Interviewer: The target is a bacterial P-II family nitrogen regulator: MELKKVVALVRGSVLEEVEERLRQLGVKGISVSHIKGYGEYTNLFKADRMTAHAKIEIFSEQSAVDEIVTAIIETAHCGIAGDGIVAVQPVDKVYRIRTKALIKPQEW

The starting design is an 89-residue minibinder: SRRFEVTYTGDSGTVYNFTIEYLTDDIVDVIVNFVGSDGRAYTLEIIYSVDDGSVLWVSMDEEDYDDISESDLNEALSVAGRVYDRLFN

Backbone model:
């Protein structure tokens, strides 16, 4: 079983809608942190261009990743610089603290 | 996958610790850790396209952004650009 971490950087203004869409998909655990950021530049700019964004992190099995990524992109898309990015990273192991064990395939 | 670390001392004497990781053959994630002039630790993240050196994303934790001085952040951004150029150009 291949495990992935989905990391999304989205505008703060769309965070609530993205969270609701992920809930509708049955995504069980979402970590959210608040960041300042900007993107889509040819070089680095001055610090005063950073705007409010959110970082969303989701652990998932590979089979669900495409659906999660698509839902985030479609929900957060405005078509303007600063919409954000979504990255997918490999994860070797995910443990459940309550059971002290690796999360089993059927629990995903 | 390719991951490496670089240290750079800026003009102010601030030491910048870089962790650089390829996300794809064409995309690198650059994490910059440093101590600001206020004595606090900060983390800056920059995602580059290696094909043309463009910045796909720049961010830091909101609390870090609210706390950091403009001059400290501007130096970190400048240093990051120079380190990137040295490594990839």

Where do they meet?

Designer: Binder strand 5 pairs, backbone to backbone, with the target strand running from H34 to Y41. The binder's helices lie against the following target loop, from T42 to M50. All structures and binding changes here are computed from predicted interfaces, not measured.

Interviewer: The starting design is our first reference. What does L44W+V55Y do?

Designer: Binder L44 grazes target M50, while V55 makes backbone hydrogen bonds with target E40 and Y41 and rests against target N43 and L44. Predicted binding is weaker. No reliable bound structure emerges, so crowding by the larger rings is only a guess.

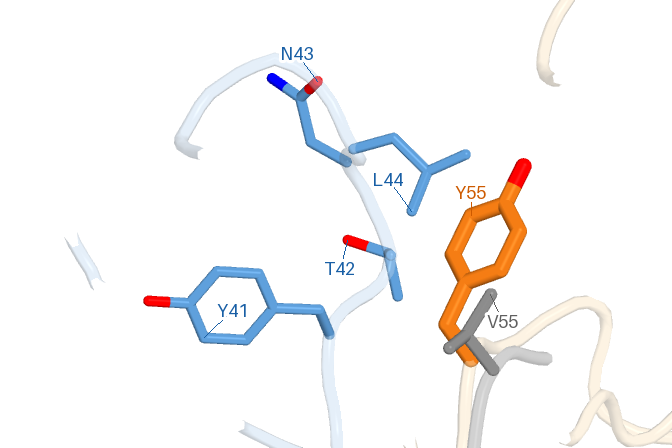
V55Y beside target Y41, N43 and L44, with the old side chain gray, the new one orange and target residues blue. Only one of the repeated predictions is pictured each time, with dashes for its possible hydrogen bonds; some don't hold up in repeat predictions, and the text doesn't count them.

Interviewer: And L56R+L77M?

Designer: The L56 backbone bonds to target E40, and L77, in helix 2, touches target L44 and A47. This pair also weakens predicted binding. The binder's placement is uncertain, leaving no contacts to explain why.

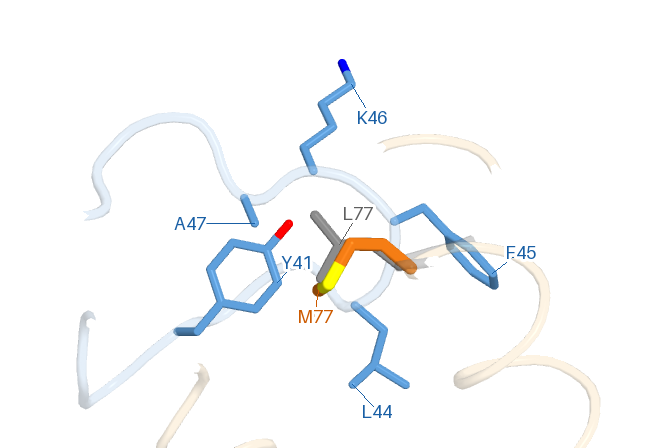
L77M with target L44, F45, K46 and A47.

Interviewer: What about W57F?

Designer: W57, on strand 5, sits against target L9, G37, Y38, G39, H53, G82, G84 and I85. Predicted binding is stronger, and this becomes the reference. F57 touches target L9, I35, Y38 and H53. Binder I47 now reaches target I85 and binder S59 reaches target I35, though V58 loses target M50. The smaller ring probably lets its neighbors settle closer.

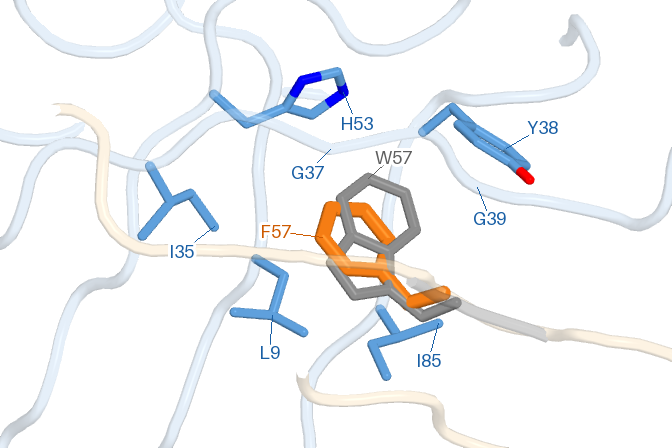
W57F among target L9, I35, Y38, H53 and I85.

Interviewer: How does M60Y+E70I fare?

Designer: M60 pairs with the backbone of target K36, and E70 lies near the like-charged target D48. Predicted binding is far weaker, with no dependable pose. Removing a repulsion should help, so I suspect the bulky tyrosine, but the round doesn't separate them.

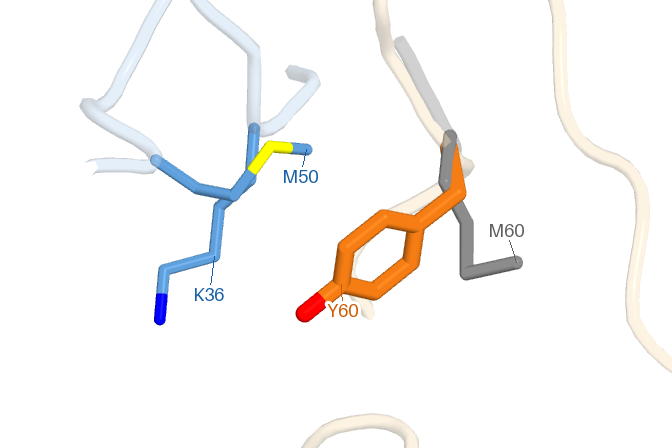
M60Y beside target K36 and M50.

Interviewer: What happens with E45W+S54F?

Designer: E45 forms a salt bridge with target K55, and S54 brushes target Y41. The result is weaker predicted binding. W45 lies against target K55 without pairing charges, F54 meets target E40 and T42, and F57 loses target I35. The added rings may shift the strand out of its fit.

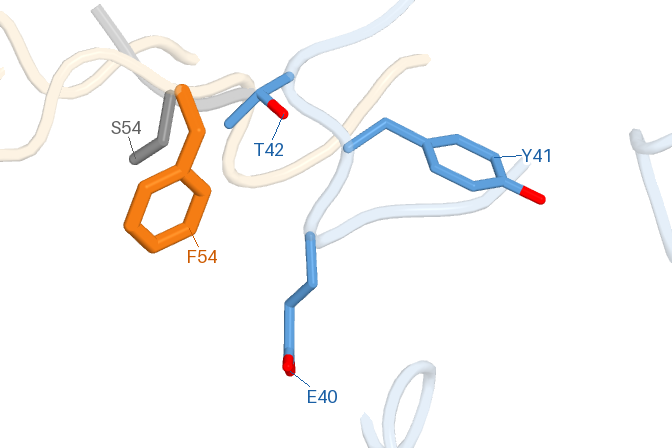
S54F with target E40, Y41 and T42.

Interviewer: And F57V?

Designer: F57 nestles among target L9, I35, Y38 and H53. With valine, predicted binding is much weaker, and the complex cannot be modelled with confidence. A short, branched side chain probably leaves the ring's space unfilled.

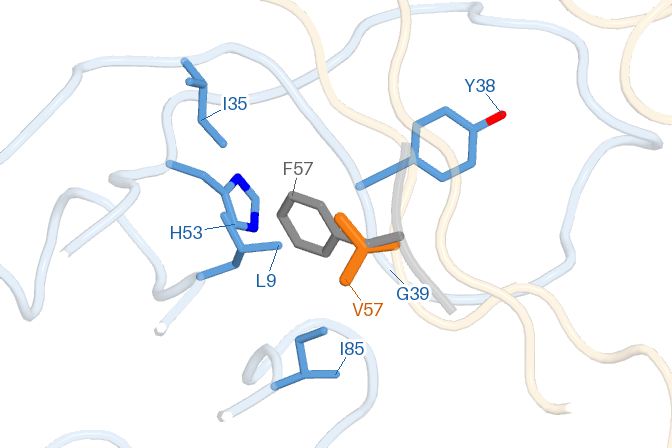
F57V among target L9, I35, Y38 and H53.

Interviewer: What about L23I+F57L?

Designer: L23, on strand 2, only skims target Q89, and F57 occupies that same pocket. Again predicted binding is far weaker, with no trustworthy placement. Leucine may be a poor stand-in for a flat ring, although L23I could contribute.

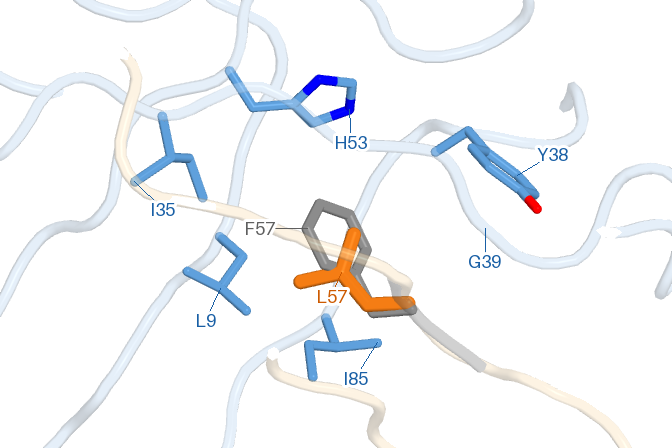
F57L among target L9, I35, Y38 and H53.

Interviewer: What does Y65L do?

Designer: Y65, in helix 1, lies against target K36 and M50 and hydrogen-bonds to the backbone of target A47. Predicted binding becomes much weaker. There is no reliable structure to inspect, but leucine lacks both the ring and the hydroxyl, and either loss might matter.

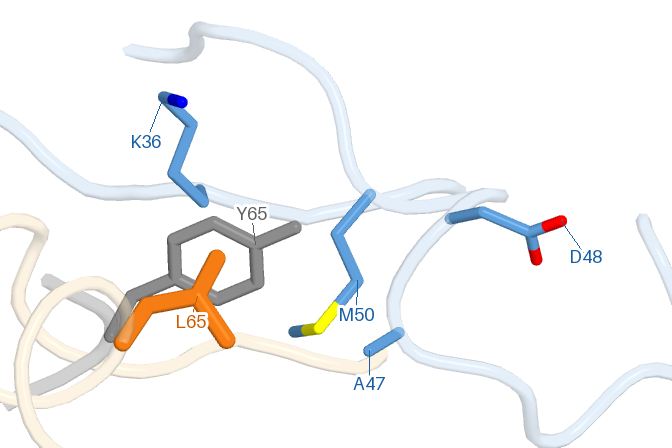
Y65L near target K36, A47 and M50.

Interviewer: And F57M+L73F?

Designer: F57 fills the pocket by target L9 and Y38, and L73 touches target A47. The pair gives far weaker predicted binding and no clear pose. Flexible methionine may not replace a rigid ring, or the larger F73 may crowd the target loop.

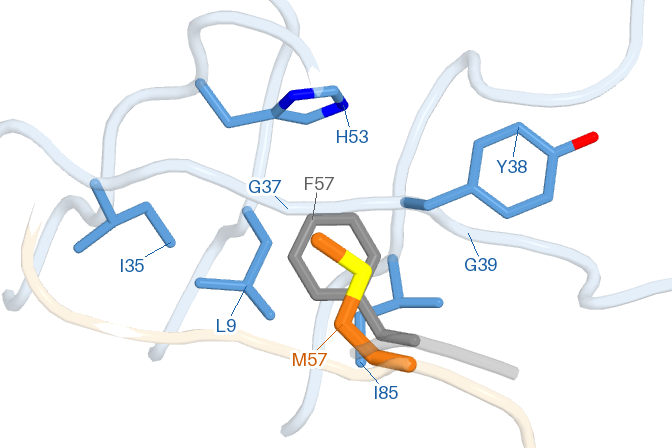
F57M among target L9, I35, Y38 and H53.

Interviewer: How about S59D+L73V?

Designer: S59 contacts target I35, and L73 rests on target A47. Predicted binding is much weaker here too, and the binder's position is unresolved. A charge beside hydrophobic I35 could be costly, and valine suits a helix less well than leucine.

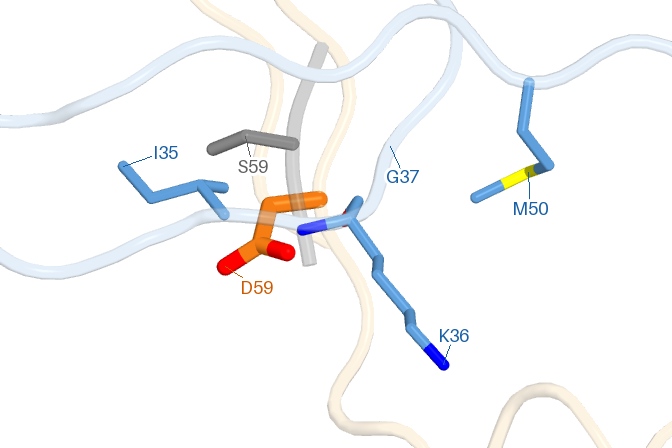
S59D beside target I35, K36 and G37.

Interviewer: What comes of D52E+Y65F?

Designer: D52 is in a binder loop with no lasting target contact, while Y65 touches target K36 and M50 and bonds to target A47. Predicted binding is essentially unchanged, so the reference stays. E52 makes no steady contact either, and F65 keeps the packing without the hydrogen bond. Set beside Y65L, this suggests the ring matters more than the hydroxyl.

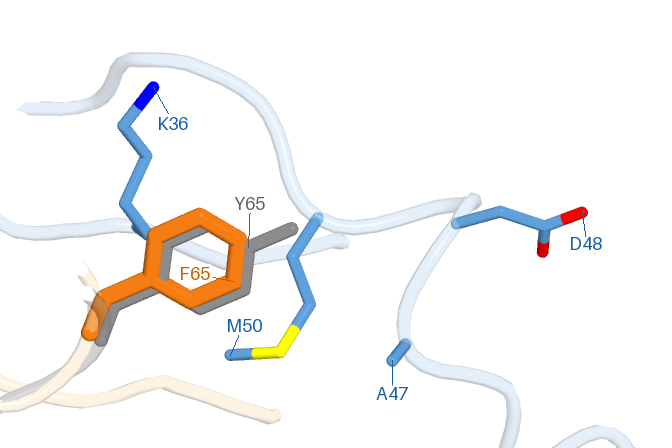
Y65F near target K36, A47 and M50.

Interviewer: And L23D+V58M?

Designer: L23 lightly touches target Q89. V58 bonds to the backbone of target Y38 and also leans against that residue. Predicted binding turns far weaker, without a credible pose. Methionine may be too long here, or aspartate may unsettle the binder's own sheet.

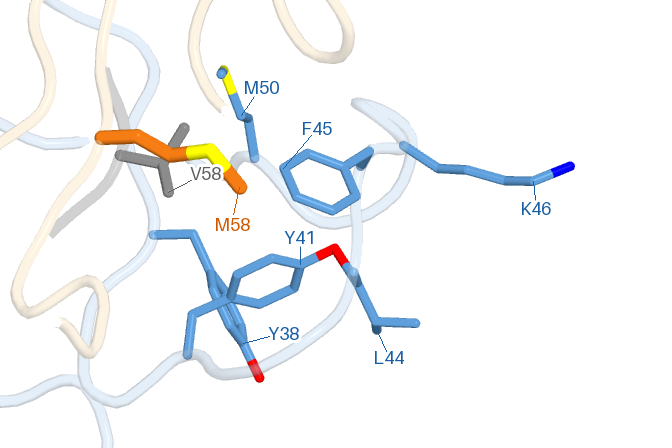
V58M with target Y38, L44, F45 and M50.

Interviewer: What about V58A+L77K?

Designer: V58 holds target Y38 as before, and L77 sits against target K46 and A47 in this reference. Predicted binding is stronger, so both join W57F in the new reference. A58 keeps the Y38 contacts, while K77 lies along target L44 and F45 and hydrogen-bonds to the L44 backbone. Binder Y65 moves its hydrogen bond from target A47 to M50, which binder M60 now touches, and L73 leaves target A47.

Lysine offers a greasy stem and a tip that can bond to backbone carbonyls, and alanine may give the target loop room to resettle. Neither is tested alone.

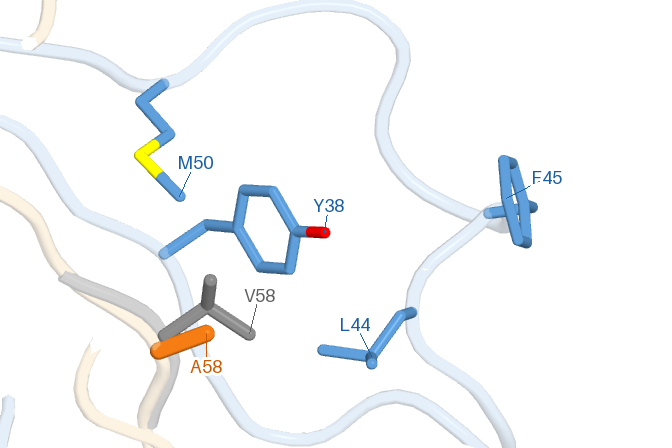
V58A with target Y38, L44, F45 and M50.

Interviewer: What does M60I do?

Designer: M60 has its backbone bond to target K36 and its contact with target M50. Isoleucine makes predicted binding weaker. The backbone bond survives, but the M50 contact goes, along with binder D66's salt bridge to target K36 and binder K77's bond to target L44. Branching close to the backbone may disturb the surrounding fit.

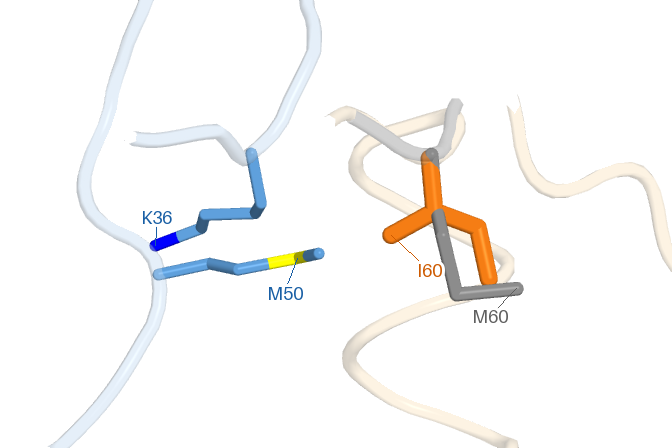
M60I beside target K36 and M50.

Interviewer: And D64Q+E70K?

Designer: Both are helix positions with no steady target contact in the reference. Predicted binding comes out stronger, and both are carried forward. Neither new residue holds on to the target. Binder E62 gains target I35 and M60 loses target M50, which hardly explains the result. A less negative binder might sit more comfortably near target D48.

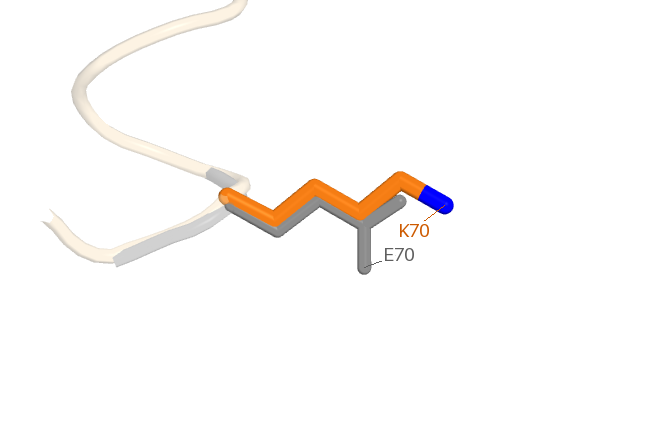
E70K, with no target residue close enough to draw.

Interviewer: How does E45D fare?

Designer: E45 still pairs with target K55. Predicted binding stays about the same, and the reference keeps glutamate. The shorter aspartate has no lasting target contact, which suggests this salt bridge contributes little.

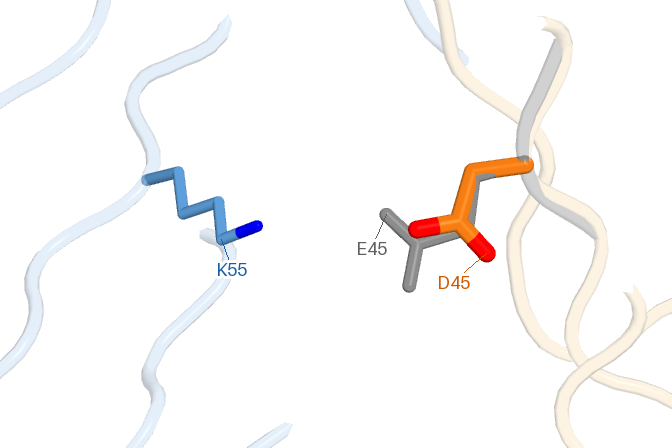
E45D near target K55.

Interviewer: Which design is best overall?

Designer: The one carrying W57F+V58A+D64Q+E70K+L77K, with a confidently modelled interface and far stronger predicted binding than the start.

Its sequence is: SRRFEVTYTGDSGTVYNFTIEYLTDDIVDVIVNFVGSDGRAYTLEIIYSVDDGSVLFASMDEEQYDDISKSDLNEAKSVAGRVYDRLFN

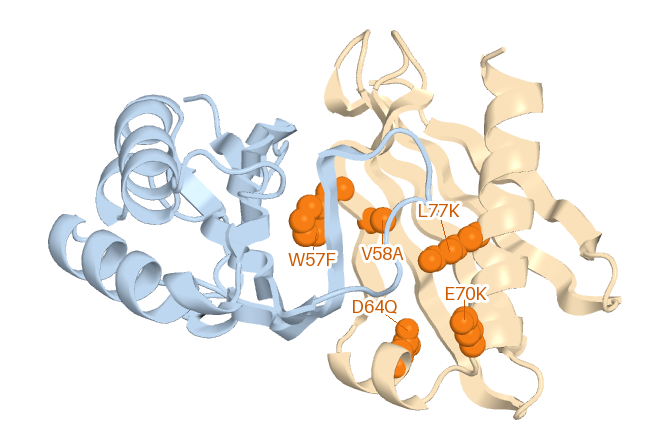
The final complex, with the target pale blue, the binder pale orange and side chains that differ from the start as orange spheres.

Interviewer: So what does this target want from a binder?

Designer: The predictions favor backbone pairing from binder positions 55, 58, 60 and 62 to the target strand between H34 and Y41, supported by aromatic side chains. At binder 57, facing target L9, I35, Y38 and H53, phenylalanine does better than tryptophan. At binder 65, against target K36 and M50, tyrosine or phenylalanine serves.

They also favor a small residue at binder 58 together with lysine at 77, which reaches target L44 and F45, and methionine over isoleucine at 60. Less negative charge at 64 and 70 appears helpful as a pair, while the salt bridge from 45 looks optional.

They argue against giving up the ring at 57 or 65. Extra bulk at 54, 55, 58 or 60 and a charge at 59 also look unfavorable, though that evidence comes only from paired substitutions.